# Reading a minibinder's interface with a bacterial aldolase

The target is a protein from *Pseudomonas gingeri* annotated as fructose-bisphosphate aldolase, possibly just one domain of it. The binding site runs along its helices, where nonpolar side chains lie among polar and charged ones.

Target sequence: MNTEHIPRRFIPMDSVSTELPVLYIDRNAPLVDLHACVSERMRAVNKLMTLFTCSKLSDSDPQDLGNIAAISRLLLQDASDVFDVIEIRGFESKRIEL

The starting minibinder, 85 residues long: MREAEREFERMAREFEELFEESGAGEDPEVRRAFRLRRDLAERAFFLAELTEDPPLKEFYYRLMLENFEKPLEALRALVERRRRR

Predicted structure:
């Protein structure tokens, strides 16, 4: 029997400011919770994009626009990292078939 | 299926055209945010294409649309502002 087949449970998230990962995604989380995690981050970014496109952005400090972009990037990177796990889970479960 | 693929390609083409015209990529943080949206839209589309479960397939198509619709709206606004100058 091969004992080396156990997949890594905790998948590191990309970290902008640290040398080593600090945050991890539980690969064993229910798929519905992984989807919810992606969705809530996307909704948060959508709200920020609305600020970006509304007339109040013409009155905004340029540094505020940069801050909105940086916050969006962090949330989107988190969503992307969780989506990586969703894709791995889909492949392993064979729930995504051609 | 061909309809979903054509819709994806149309939105992706518009995204790339507006992204270039808007100048949004000049700020590195803005560029990365828009590129992540585009990437997530494409990945959600491919998952939707591969998924057989109808509610889940619908979820992935909706995720693709959300990742195009809001960024496209923002890019159109940026292009409109540049054209008025």
């Amino acid at each position: 029997m091969n004992t080396e087949h156990i997949p890594r449970r905790f998948i590191p998230m990309d970290s902008v400011s640290t040398e080593l990962p600090v945050l991890y995604i539980d690969r064993n989380a229910p798929l519905v919770d992984l989807h919810a995690c992606v969705s809530e981050r996307m909704r948060a970014v959508n709200k920020l994009m609305t600020l970006f496109t509304c007339s109040k952005l013409s009155d905004s400090d340029p540094q505020d626009l940069g801050n909105i972009a940086a916050i969006s990037r962090l949330l989107l990177q988190d969503a992307s990292d969780v989506f990586d796990v969703i894709e791995i889970r889909g492949f392993e479960s064979k729930r995504i078939e051609l | 299926m061909r309809e979903a693929e054509r819709e994806f390609e149309r939105m992706a083409r518009e995204f790339e055209e507006l992204f270039e015209e808007s100048g949004a990529g000049e700020d590195p943080e803005v560029r990365r945010a828009f590129r992540l949206r585009r990437d997530l839209a494409e990945r959600a589309f491919f998952l939707a294409e591969l998924t057989e479960d109808p509610p889940l397939k619908e979820f992935y198509y909706r995720l693709m649309l959300e990742n195009f619709e809001k960024p496209l709206e923002a890019l159109r606004a940026l292009v409109e502002r540049r054209r008025r100058r």

Every structure here is predicted, and every verdict on binding is computed from those models rather than measured. Each candidate is made from the best design so far and compared with it.

## 1. What does V30->H/A33->S do?

Predicted affinity decreases. On binder helix 2, V30 originally rests against target A69, and A33 grazes the same patch. The candidate cannot be placed reliably. Added polarity may suit this spot poorly, though neither change is tested alone.

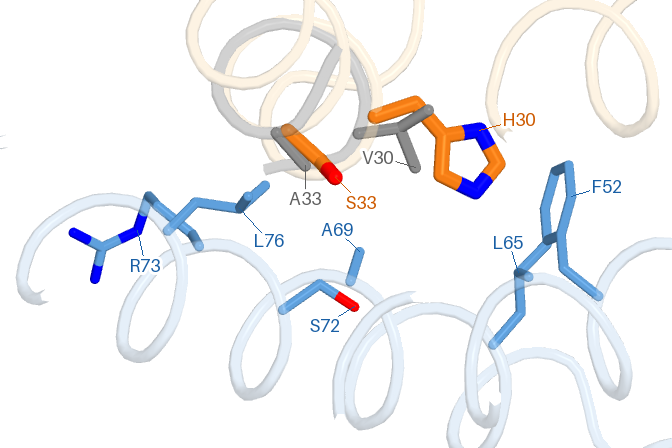
V30->H/A33->S overlaid on the earlier pose near target A69, S72 and L76, with old side chains gray, new ones orange and target residues blue. Each close-up shows one of several predicted models, with close polar atoms joined by dashes; only those that persist from model to model count as bonds in the text.

## 2. How does L47->I/L78->F fare?

The pair is disfavored by the calculation. Beforehand, L47 on binder helix 2 meets target F83, E87 and I96, while L78 on helix 3 meets target F52. Both replacements remain hydrophobic, so shape may matter, but the new pose is too uncertain to tell.

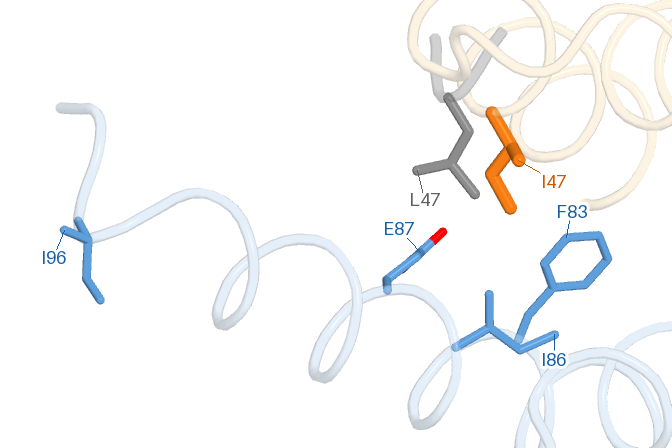
L47->I beside target F83, I86, E87 and I96.

## 3. What happens with Y60->H?

The change is predicted to be tolerated, with no clear gain, and is not kept. Y60 on binder helix 3 hydrogen-bonds to target H35 and lies against both H35 and F83. Histidine loses F83 but retains the H35 bond and packing, which may be enough here.

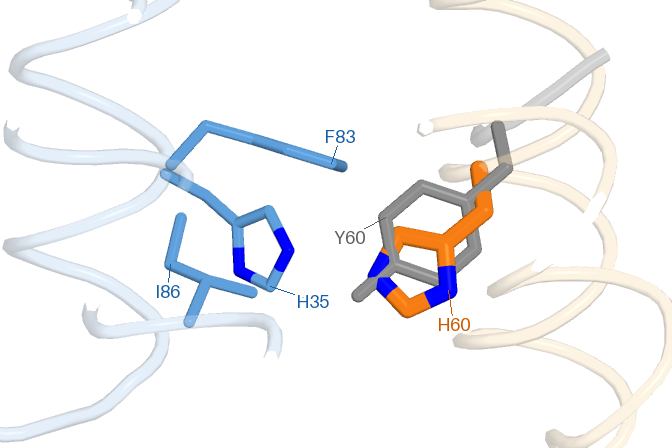
Y60->H near target H35, F83 and I86.

## 4. And what about Y60->F?

Predicted affinity decreases sharply, and no dependable pose emerges. Phenylalanine keeps the ring but lacks the hydroxyl available to bond with target H35. Together with the histidine result, this suggests that the position needs hydrogen bonding as well as packing.

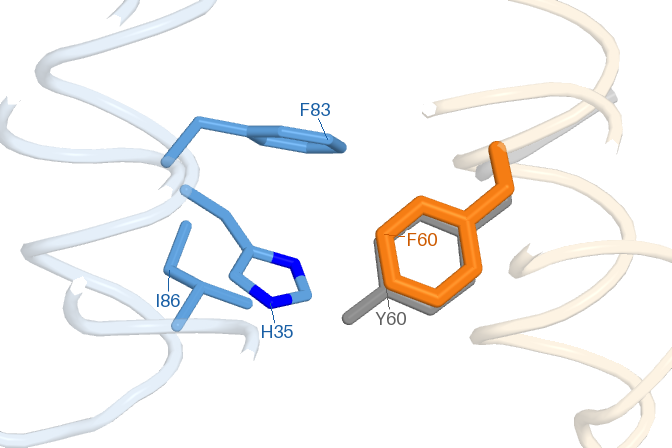
Y60->F with target H35, F83 and I86.

## 5. Does A74->S make a difference?

This candidate is a poorer predicted binder. A74 on binder helix 3 sits against target F52. Serine's contacts are uncertain, but a hydroxyl beside that nonpolar ring could be costly to strip of water.

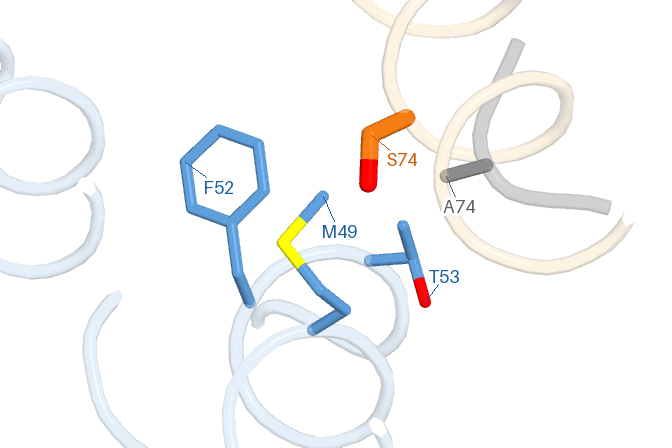
A74->S near target M49, F52 and T53.

## 6. What follows from R43->E?

The change is predicted to be severely damaging. Binder R43, on helix 2, forms salt bridges with target D84 and E87, hydrogen-bonds to S80 and leans on F83. Glutamate leaves the pose unresolved, plausibly because it puts negative charge beside two acids.

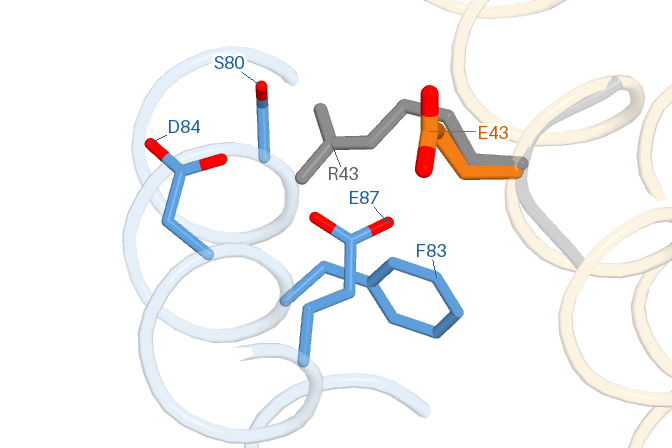
Binder R43->E overlaid on the earlier pose, with target S80, F83, D84 and E87.

## 7. How does E29->Y compare?

The calculation strongly disfavors it. E29 on binder helix 2 touches target A69 and forms a salt bridge with target R73. Losing that charge pairing is a likely cost, although the tyrosine model is too uncertain to show what replaces it.

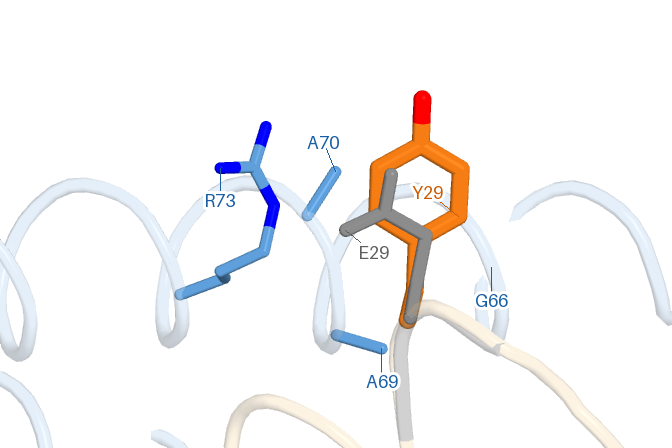
E29->Y superimposed on the earlier pose near target A69, A70 and R73.

## 8. What comes of E29->M/E66->T?

Predicted affinity falls, with no trustworthy placement of the binder. Methionine also cannot form the salt bridge to target R73. Binder E66, on helix 3, only brushes target N46, but its replacement could still contribute.

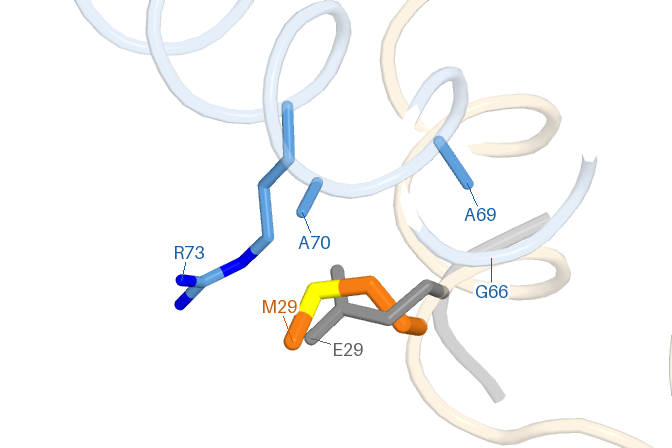
E29->M beside target A69, A70 and R73.

## 9. Does A44->S matter?

It is predicted to be advantageous and is carried forward. On binder helix 2, alanine and serine alike only graze target F83. Elsewhere, binder P71 gains contact with target M49, perhaps through a small shift, but the local contacts do not explain the gain.

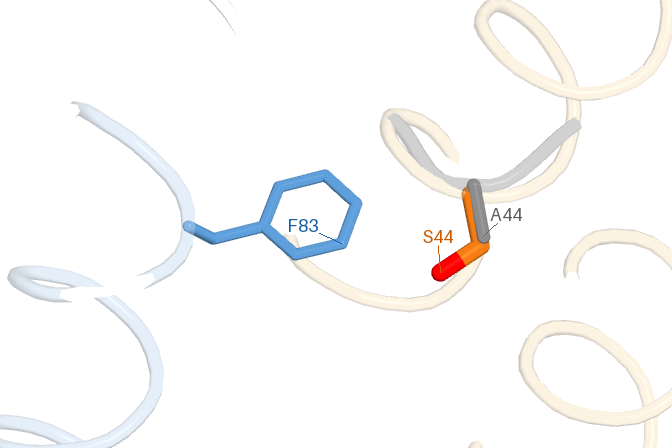
A44->S next to target F83.

## 10. What is the effect of E29->F/A33->Y?

The result is a poorer predicted binder. Binder Y33 reaches target V45, M49, S72 and L76, much more than alanine does. However, F29 gives up the salt bridge to target R73, and binder F34 and P71 lose target M49. These losses may outweigh the new packing.

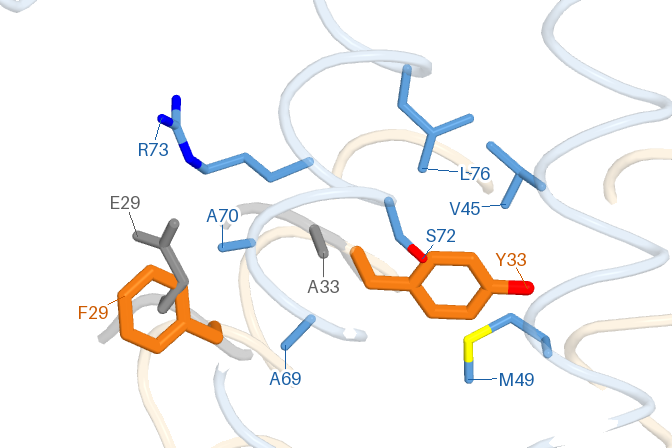
E29->F/A33->Y among target V45, M49, A70, R73 and L76.

## 11. Where does L40->K lead?

Predicted affinity drops steeply. In the best design so far, L40 on helix 2 nestles against target S80 and F83. Lysine yields no reliable pose, and would probably bury a charge where a hydrocarbon fits.

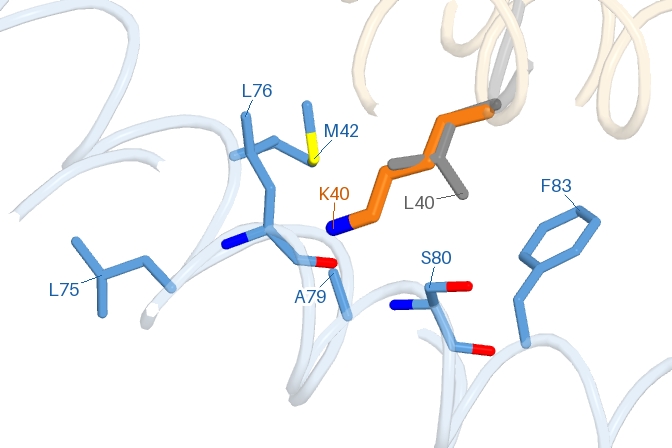
L40->K overlaid on the earlier pose near target M42, L76, S80 and F83.

## 12. How does L50->S turn out?

The calculation favors it, and it joins S44 in the best design so far. Just before the change, L50 on binder helix 2 touches target F91, whereas S50 makes a backbone hydrogen bond to target K94. A smaller side chain may allow that approach.

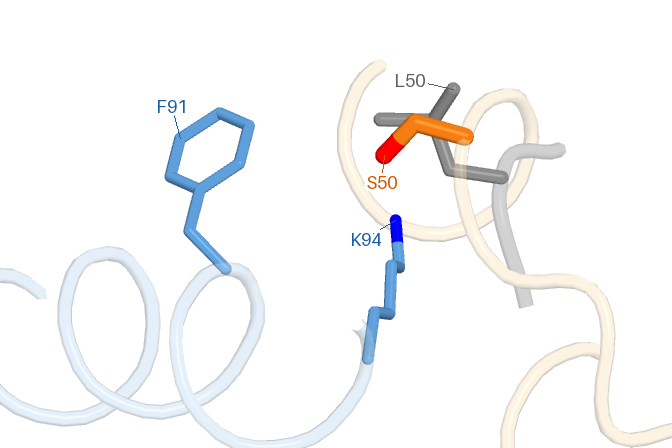
L50->S with target F91 and K94.

## 13. What does R35->L/Y60->H bring?

The pair is predicted to be highly damaging. Binder position 35, on helix 2, has no persistent target contact either way. H60 still touches target H35 but loses tyrosine's hydrogen bond to it and contact with target I86. Since histidine is tolerated in candidate 3, the cause could be L35, the updated background or both.

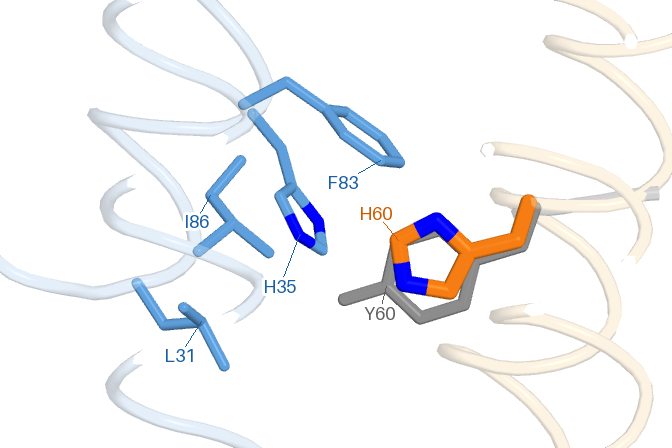
Y60->H among target L31, H35, F83 and I86.

## 14. What about Y60->Q/R81->Q?

This is a much poorer predicted binder. Binder Q60 only skims target H35, without the hydrogen bond. Farther along helix 3, Q81 loses arginine's bond to the target T53 backbone and its contact with target S58. Either loss could matter.

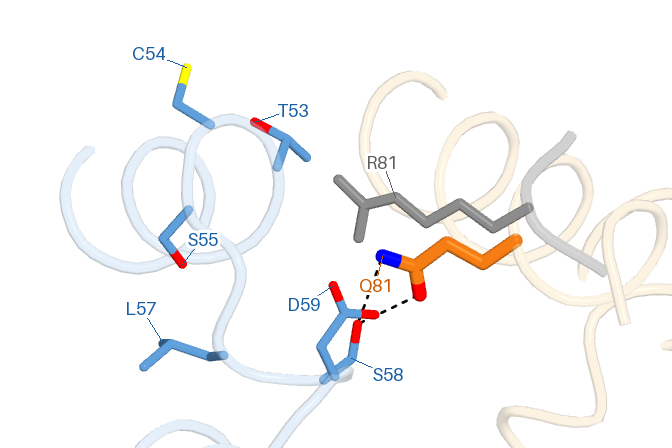
R81->Q near target T53, S58 and D59.

## 15. How does L40->A/R85->K perform?

It is heavily disfavored by the calculation, leaving the binding arrangement uncertain. Alanine probably cannot fill leucine's space against target S80 and F83. The binder's terminal R85 has no lasting target contact, making position 40 the likelier, though unproven, cause.

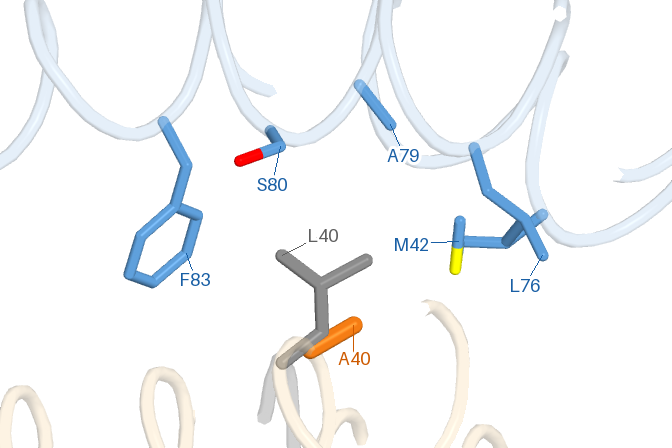
L40->A superimposed on the earlier pose beside target M42, L76, S80 and F83.

## 16. What results from E66->M/K70->R?

Predicted affinity increases, and both helix 3 changes are kept. Where E66 only brushes target N46, M66 makes a backbone hydrogen bond to it and lies against target M42 and R43. Binder R70 retains lysine's contact with target N46 and bond to T50, and adds M49. Binder F59 and L63 also gain target S39. Broader packing plausibly helps, but the credit cannot be divided.

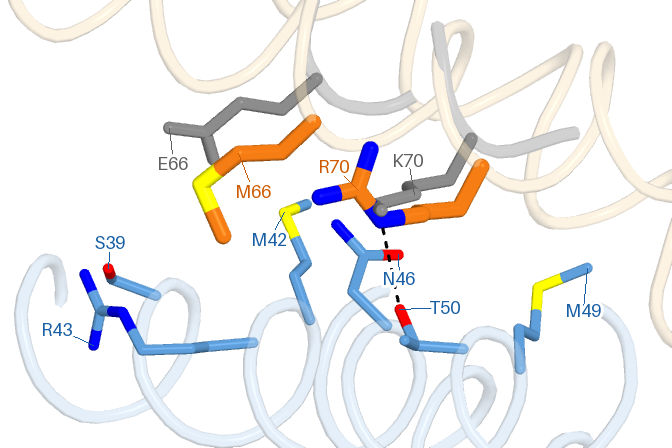
E66->M/K70->R with target M42, R43, N46, M49 and T50.

## 17. Does D27->S alter anything?

Predicted affinity is essentially unchanged, so D27 stays. This binder loop residue grazes target G66, and serine makes no consistent contact, suggesting that little is at stake.

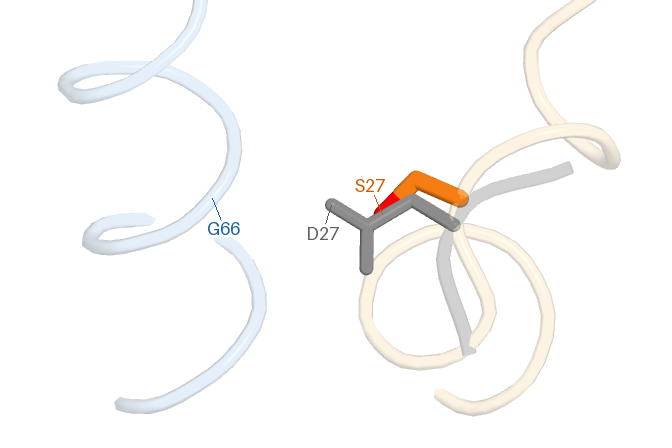
D27->S near target G66.

## 18. What does N67->M do?

It is predicted to be tolerated, without improvement, and is not adopted. On binder helix 3, methionine keeps asparagine's contact with target M42 and adds L76. Meanwhile, binder R37 loses target L76, and both R37 and M66 lose hydrogen bonds to target N46. Gains and losses may cancel.

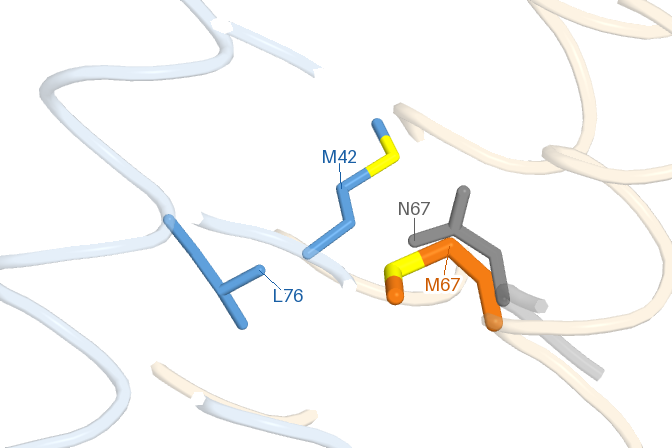
N67->M beside target M42 and L76.

## What does this target want from a binder?

The best design overall is candidate 16, which carries A44->S/L50->S/E66->M/K70->R and is a far better predicted binder than the start, with a confidently modelled interface.

Final sequence: MREAEREFERMAREFEELFEESGAGEDPEVRRAFRLRRDLAERSFFLAESTEDPPLKEFYYRLMLMNFERPLEALRALVERRRRR

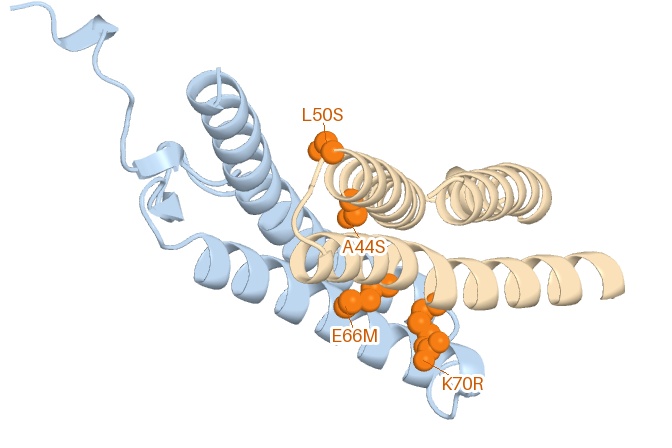
The final complex, with the target pale blue, the binder pale orange and side chains that differ from the start as orange spheres.

On binder helix 2, the predictions favor complementary charges flanking a nonpolar middle: acidic E29 for target R73, basic R43 for target D84 and E87, and a full-sized hydrophobic L40 against target M42, L76 and S80. Serine is favored at binder positions 44 and 50, for less certain reasons.

On helix 3, they favor a hydrogen-bonding ring at position 60, facing target H35, and the long M66 and R70 side chains together across the target's surface from M42 to T50.

The calculations argue against removing those salt bridges, charging or shrinking binder L40, taking hydrogen bonding away from position 60, or putting serine at 74. Extra packing does not raise predicted affinity in the candidates where it comes at the expense of existing polar bonds.